Target, a bacterial CoA-binding protein: MNPTEYGLIAVVGVSDNASKYGYKIFRDLLKAGYPVKGVNPKGGFVLGNRLYPSLDEIEKRPDLVITVIPPDATVAVIEQCNKLGIKTVWMQPGSESPAALKKAKLYGIKTVTACFMVQKGVW

Starting binder, an 88-residue minibinder: MFKKAEKKLDILLEFLEEMFKEKGDEEEFKKFYKKYKKKLSELEDDEEVKQLISSIWFIIRKAYDDGKDKEKAKKILKKYLKRLKKVQ

Folding the sequences together gives this model.
Amino acid sequence: MNPTEYGLIAVVGVSDNASKYGYKIFRDLLKAGYPVKGVNPKGGFVLGNRLYPSLDEIEKRPDLVITVIPPDATVAVIEQCNKLGIKTVWMQPGSESPAALKKAKLYGIKTVTACFMVQKGVW
Amino acid sequence: MFKKAEKKLDILLEFLEEMFKEKGDEEEFKKFYKKYKKKLSELEDDEEVKQLISSIWFIIRKAYDDGKDKEKAKKILKKYLKRLKKVQ
């Protein structure tokens, strides 16, 4: 496993609630050595890492965005990715929506609907 | 011609049944996961099928962790299993 293979990863939907999958994914990407930042509109801290209120507040532009959010919120993330020039969005199962997929296609953003952690062997 | 697809579906249905049969902890979940991942890796490595399998796996794990809501898991799984049959 090469933890830098995907560049800087941003996880949208990170929570300080350890029972939530946004927390578990963020924790386990950190543990595996991936360069990863967490995004939550409320900010905060998880595992000693600052959570950014939005993608554009992350100093270095993410190369990959992973969404772990309700499908209703994913369209706004796709719009932000387009504005920032982010070309790949990985939607954890349950965060995809027809509207988000359609908009990503219009913007030329590559999407994957799959579990990143399982498919890449982190889990 | 479609024997691999039927095998994959059978393996995934078996995994679902075993997962919801037990009141296991994370170690039992890991044991079942490794067992079924090995069975599936012997059959197919098509990228779209891998993505669907990882999605099904995540949904089952999440339903198990979220208080074992079998009905919610079955609804979501039905959707992904239809896509798996379509890919084959």

The target's site combines helical residues (Tyr21, Lys24, Val118, Gln119), a strand (Val112, Thr113) and loops (Gln92, Pro93, Ala114, Cys115, Trp123). The binder meets it mainly with helix 3, joined by its Tyr33 from helix 2. All structures and binding effects here come from computation, not experiment. Each step edits the binder and is compared with the best design so far.

Q: What happens on changing phenylalanine 58 to glutamate, in helix 3?

A: Predicted affinity falls. Phe58 lies against the target's Tyr21, Pro93, Cys115 and Trp123, whereas the variant has no reliable placement. A charge probably suits this largely nonpolar patch poorly.

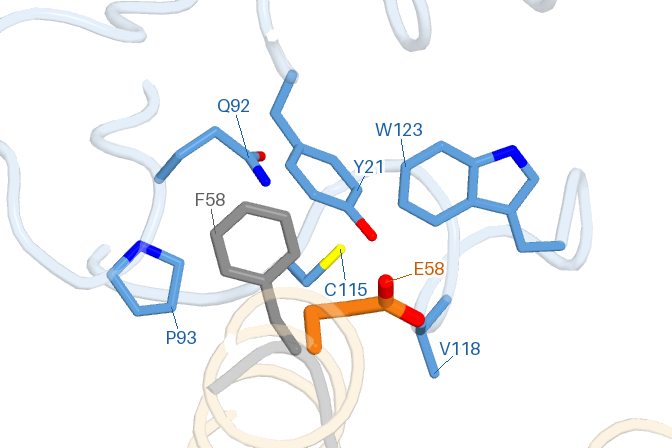
Phenylalanine 58 to glutamate, laid onto the earlier pose, with the old side chain gray, the new one orange and target residues including Tyr21, Pro93 and Trp123 blue. The close-ups each come from a single predicted structure, whose polar contacts are dashed; only those that persist from model to model count as bonds in the text.

Q: How does serine 54 to phenylalanine, in helix 3, fare?

A: It is predicted to be harmful. Ser54 hydrogen-bonds to the target's Cys115 backbone and nestles against Cys115, Val118 and Gln119. Phenylalanine lacks the hydroxyl and may be too large; the docking becomes uncertain.

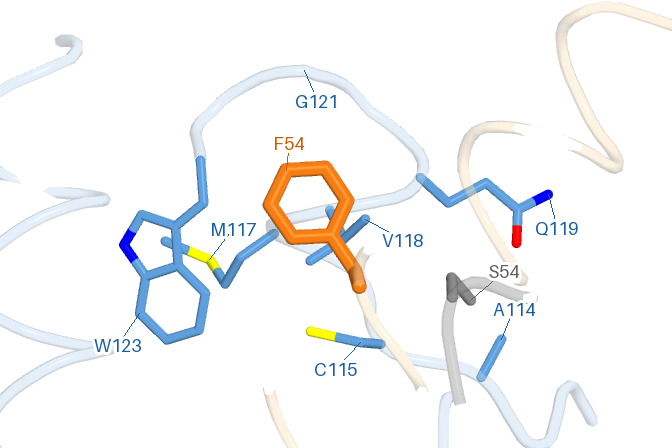
Serine 54 to phenylalanine, laid onto the earlier pose beside target Cys115, Val118 and Gln119.

Q: What about glutamine 51 to glutamate, also in helix 3?

A: Computed binding is about level, and the edit is not kept. Both side chains rest on the target's Val112 and Ala114, so their shared shape seems to matter more than charge.

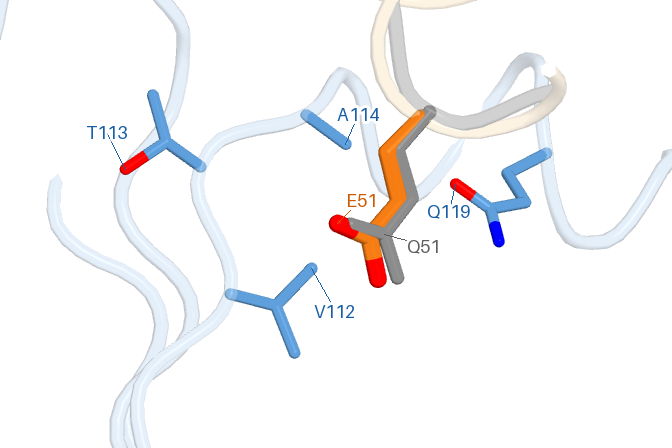
Glutamine 51 to glutamate, near target Val112, Ala114 and Gln119.

Q: And glutamine 51 to leucine?

A: Computed binding goes down. The contact with target Val112 and Ala114 gives way to an uncertain pose. Although those neighbors are nonpolar, the position may need a longer, polar-tipped side chain.

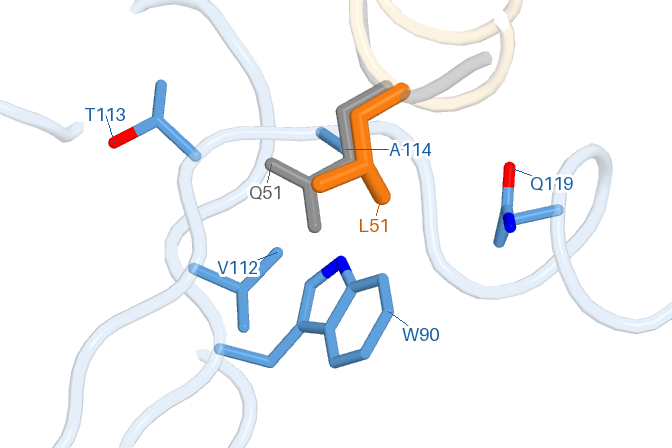
Glutamine 51 to leucine, near target Val112, Ala114 and Gln119.

Q: What follows from phenylalanine 58 to tyrosine?

A: Predicted affinity rises, making this the best design so far. The ring keeps its contacts with target Tyr21, Pro93, Cys115 and Trp123 and now reaches Gln92. The added hydroxyl plausibly suits that polar neighbor, though no hydrogen bond is seen.

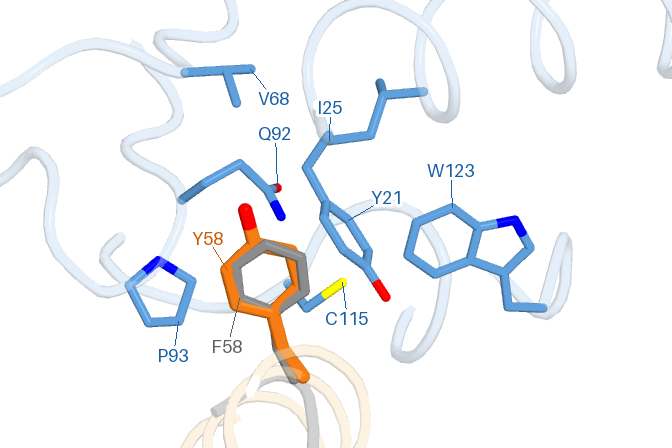
Phenylalanine 58 to tyrosine, among target Tyr21, Gln92, Pro93, Cys115 and Trp123.

Q: With Tyr58 in place, what does arginine 61 to leucine do in helix 3?

A: It is predicted to be harmless, but brings no gain and is set aside. Arg61 hydrogen-bonds to target Tyr21 and lies against it and Trp123, while leucine only grazes Tyr21. Those arginine contacts appear dispensable.

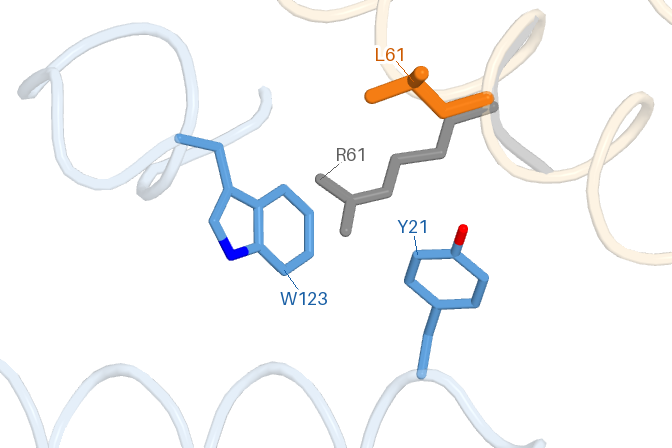
Arginine 61 to leucine, beside target Tyr21 and Trp123.

Q: How does serine 54 to isoleucine turn out?

A: Predicted affinity falls sharply. Isoleucine cannot make serine's hydrogen bond to the target's Cys115 backbone, and its branched side chain probably crowds the spot. No dependable pose emerges.

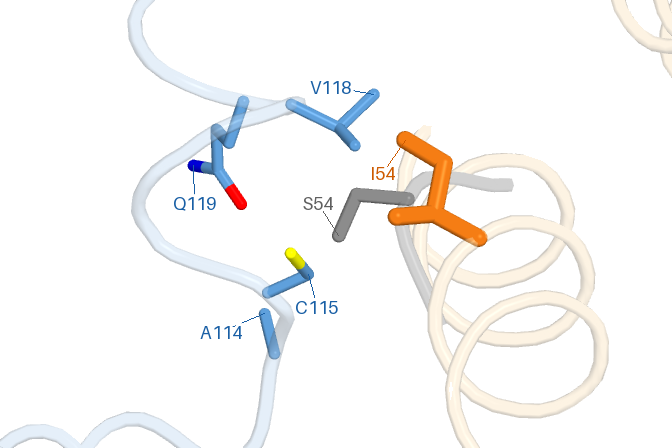
Serine 54 to isoleucine, near target Cys115, Val118 and Gln119.

Q: What is the effect of arginine 61 to isoleucine?

A: Computed binding goes down. Isoleucine still touches target Tyr21 but loses the hydrogen bond and the Trp123 contact. The binder's Tyr33 and Lys37 also lose hydrogen bonds to the target's Trp123 backbone, while its Ser55 and Tyr80 gain bonds to the target's Thr113 backbone and Glu96, respectively. Since leucine is tolerated, this wider shift may explain more than the loss of arginine does.

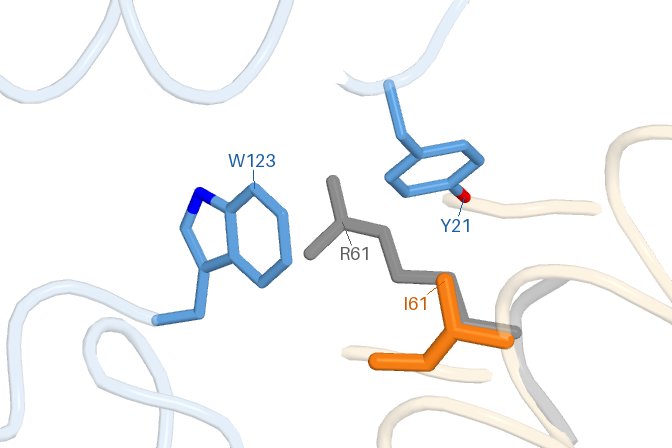
Arginine 61 to isoleucine, beside target Tyr21 and Trp123.

Q: What comes of lysine 50 to tyrosine, in helix 3?

A: The edit is predicted to be harmful. Either residue only brushes target Gln119, but the binder's Tyr33 and Lys37 lose their hold on target Trp123. New contacts, including a salt bridge from binder Arg83 to target Glu96, apparently fail to compensate.

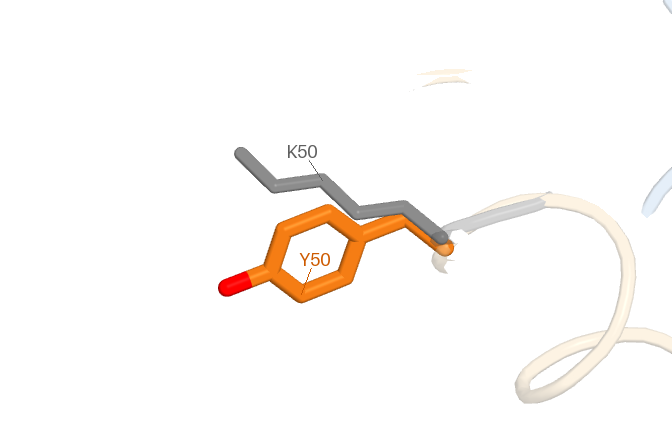
Lysine 50 to tyrosine, with no target residue close enough to be drawn.

Q: What about serine 54 to leucine?

A: Computed binding drops steeply, and the binder has no convincing placement. Like phenylalanine and isoleucine, leucine adds bulk and removes the hydroxyl that bonds to the target's Cys115 backbone. Either could be responsible.

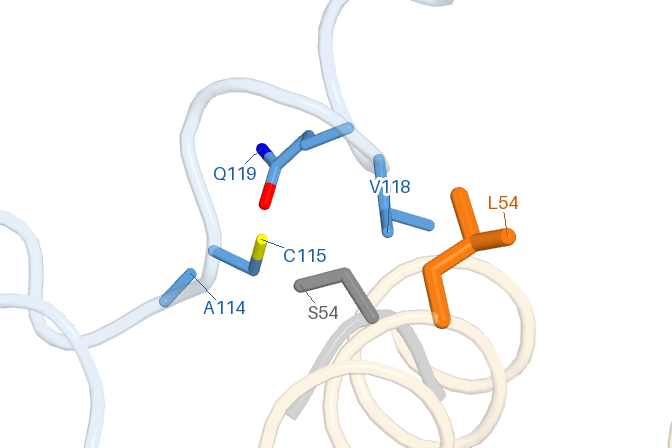
Serine 54 to leucine, near target Cys115, Val118 and Gln119.

Q: What happens when lysine 37 to isoleucine, in helix 2, joins glutamate 47 to tyrosine, arginine 61 to leucine and lysine 62 to isoleucine, in helix 3?

A: Predicted affinity falls a long way, and the pose is uncertain. Beforehand, Lys37 hydrogen-bonds to the target's Trp123 backbone, Glu47 bonds to target Gln119, and Arg61 and Lys62 touch target Tyr21. Leu61 is harmless alone in the predictions, so suspicion falls on the other edits or the combination.

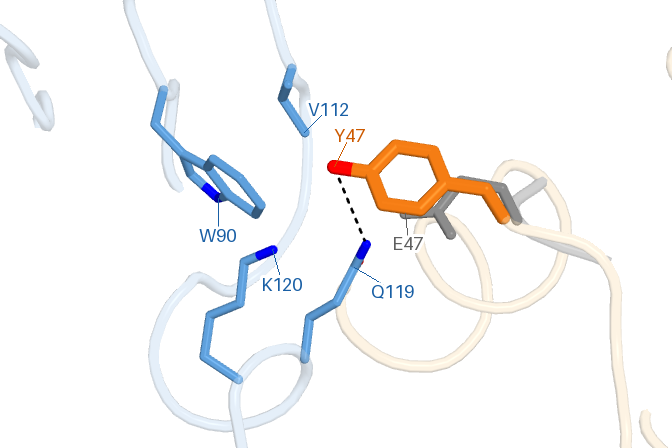
Glutamate 47 to tyrosine, one edit of this set, near target Val112, Gln119 and Lys120.

Q: How does tyrosine 58 to asparagine fare?

A: It is predicted to be very harmful, leaving no trustworthy pose. A short amide probably cannot span the target surface from Tyr21 and Trp123 to Pro93 as the ring does. Together with the glutamate result, this suggests that polarity is no substitute for an aromatic ring.

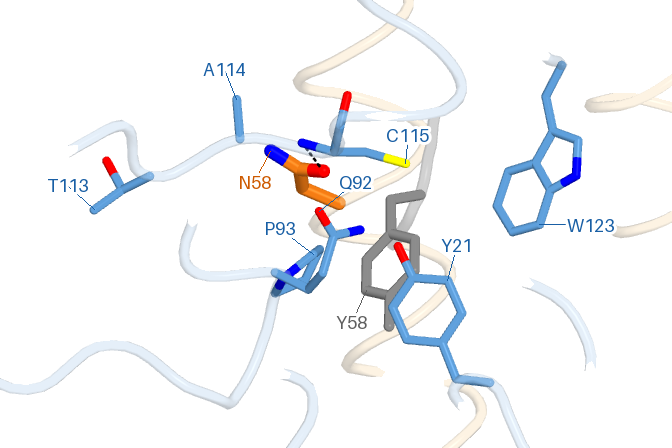
Tyrosine 58 to asparagine, among target Tyr21, Pro93, Cys115 and Trp123.

Q: What does aspartate 65 to serine do in helix 3?

A: Computed binding goes up, and Ser65 joins Tyr58 in the best design so far. Aspartate hydrogen-bonds to target Tyr21, leans on it and forms a salt bridge with target Lys24. Serine retains just the hydrogen bond. The contacts do not explain the gain, though a small, neutral group may be easier to fit beside the ring.

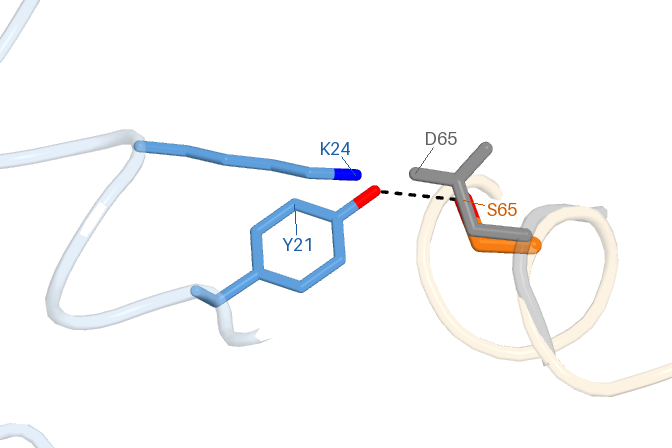
Aspartate 65 to serine, beside target Tyr21 and Lys24.

Q: What follows from isoleucine 59 to tryptophan, in helix 3?

A: Predicted affinity falls. Tryptophan keeps isoleucine's contact with target Pro93 and adds Gly94, while binder Lys50 settles against target Gln119. However, the binder's Tyr33 and Lys37 let go of target Trp123, suggesting that the large ring nudges the binder out of position.

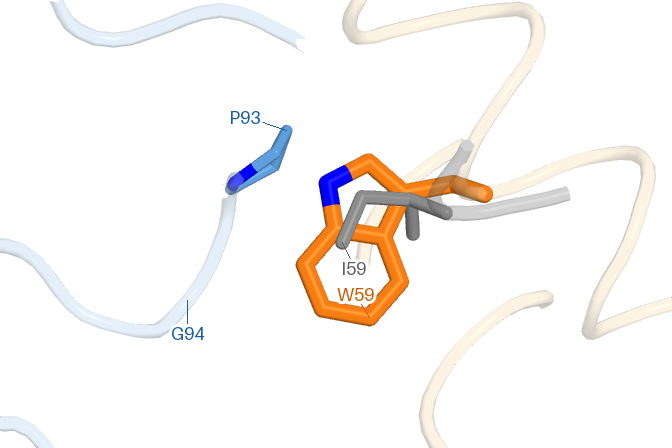
Isoleucine 59 to tryptophan, beside target Pro93 and Gly94.

Q: What is the combined effect of tyrosine 33 to isoleucine, glutamine 51 to serine, serine 55 to tryptophan and tyrosine 58 to methionine, across helices 2 and 3?

A: Computed binding goes far down, with no reliable docking. The set removes Tyr33's hydrogen bond to target Trp123, shortens the side chain on target Val112 and Ala114, adds bulk at target Pro93 and takes away the central ring. No single edit can be blamed.

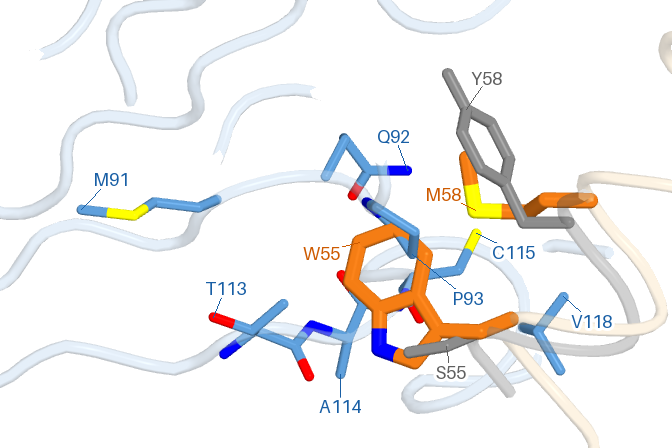
Tyrosine 58 to methionine and serine 55 to tryptophan, laid onto the earlier pose near target Gln92, Pro93 and Cys115.

Q: What about glutamate 47 to glutamine, lysine 50 to glutamine and arginine 61 to phenylalanine, in helix 3, with tyrosine 80 to valine in helix 4?

A: Together they are predicted to be very harmful, and the pose is in doubt. Beforehand, Glu47 hydrogen-bonds to target Gln119 and Arg61 lies on target Tyr21 and Trp123, while Lys50 and Tyr80 only skim target Gln119 and Pro93, respectively. Altering the closer contacts may be the cause, but none of these edits is tested alone.

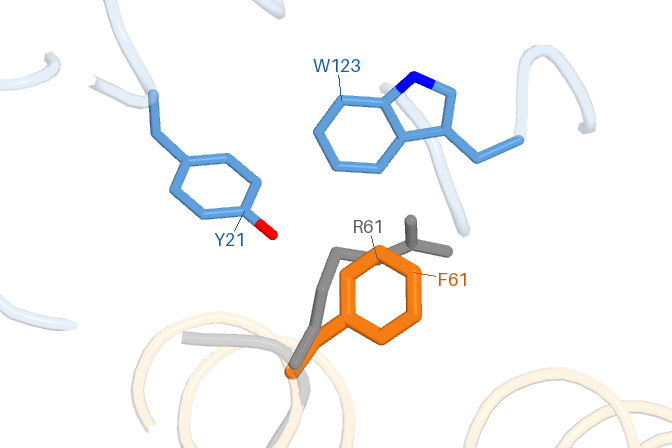
Arginine 61 to phenylalanine, one edit of this set, beside target Tyr21 and Trp123.

Q: What happens with methionine 1 to serine at the chain's start, leucine 12 to methionine and glutamate 17 to aspartate in helix 1, and isoleucine 59 to leucine in helix 3?

A: Predicted affinity rises, and all four edits are kept. Positions 1, 12 and 17 make no lasting contact with the target. Leu59 rests on target Pro93 as isoleucine does, and binder Arg61 gains a hydrogen bond to target Tyr21 involving backbone. A subtly better fit is plausible, but the credit belongs to the set.

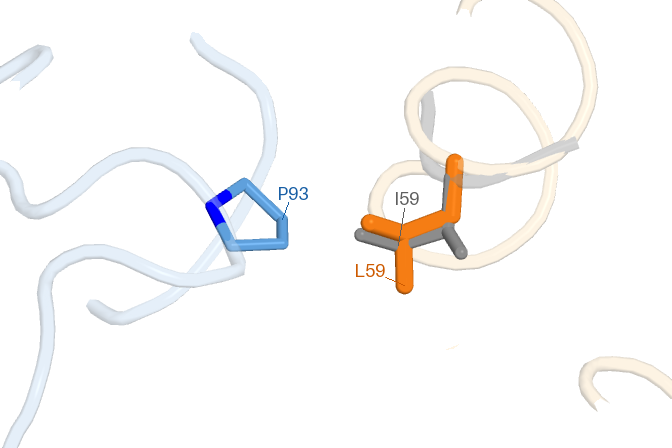
Isoleucine 59 to leucine, beside target Pro93.

This last variant is the best overall, carrying Ser1, Met12, Asp17, Tyr58, Leu59 and Ser65. Its predicted affinity is far above that of the start, and its interface is modelled with confidence.

Final binder: SFKKAEKKLDIMLEFLDEMFKEKGDEEEFKKFYKKYKKKLSELEDDEEVKQLISSIWYLIRKAYSDGKDKEKAKKILKKYLKRLKKVQ

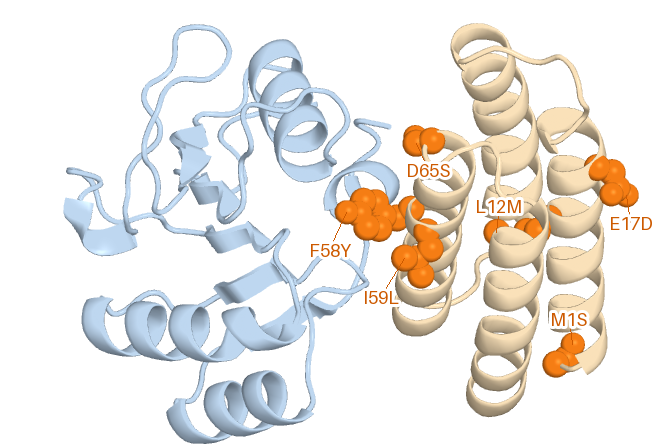
The whole final complex, with the target pale blue, the binder pale orange and side chains that differ from the start as orange spheres.

Against this target, the predictions favor an aromatic ring at binder position 58, preferably tyrosine, covering the target's Tyr21, Gln92, Pro93, Cys115 and Trp123. They favor a small serine at 54 bonding to the target's Cys115 backbone, glutamine or glutamate at 51, and serine over aspartate at 65. Position 59 suits leucine or isoleucine against target Pro93, and 61 accepts arginine or leucine. The best design also retains Glu47 bonded to target Gln119, Trp57 on target Val118, and Tyr33 and Lys37 bonded to the target's Trp123 backbone.

The predictions disfavor bulky nonpolar residues at 54, glutamate or asparagine at 58, leucine at 51, isoleucine at 61, tyrosine at 50 and tryptophan at 59. New contacts elsewhere repeatedly accompany weaker computed binding when helix 2 loses its hold on the target's Trp123.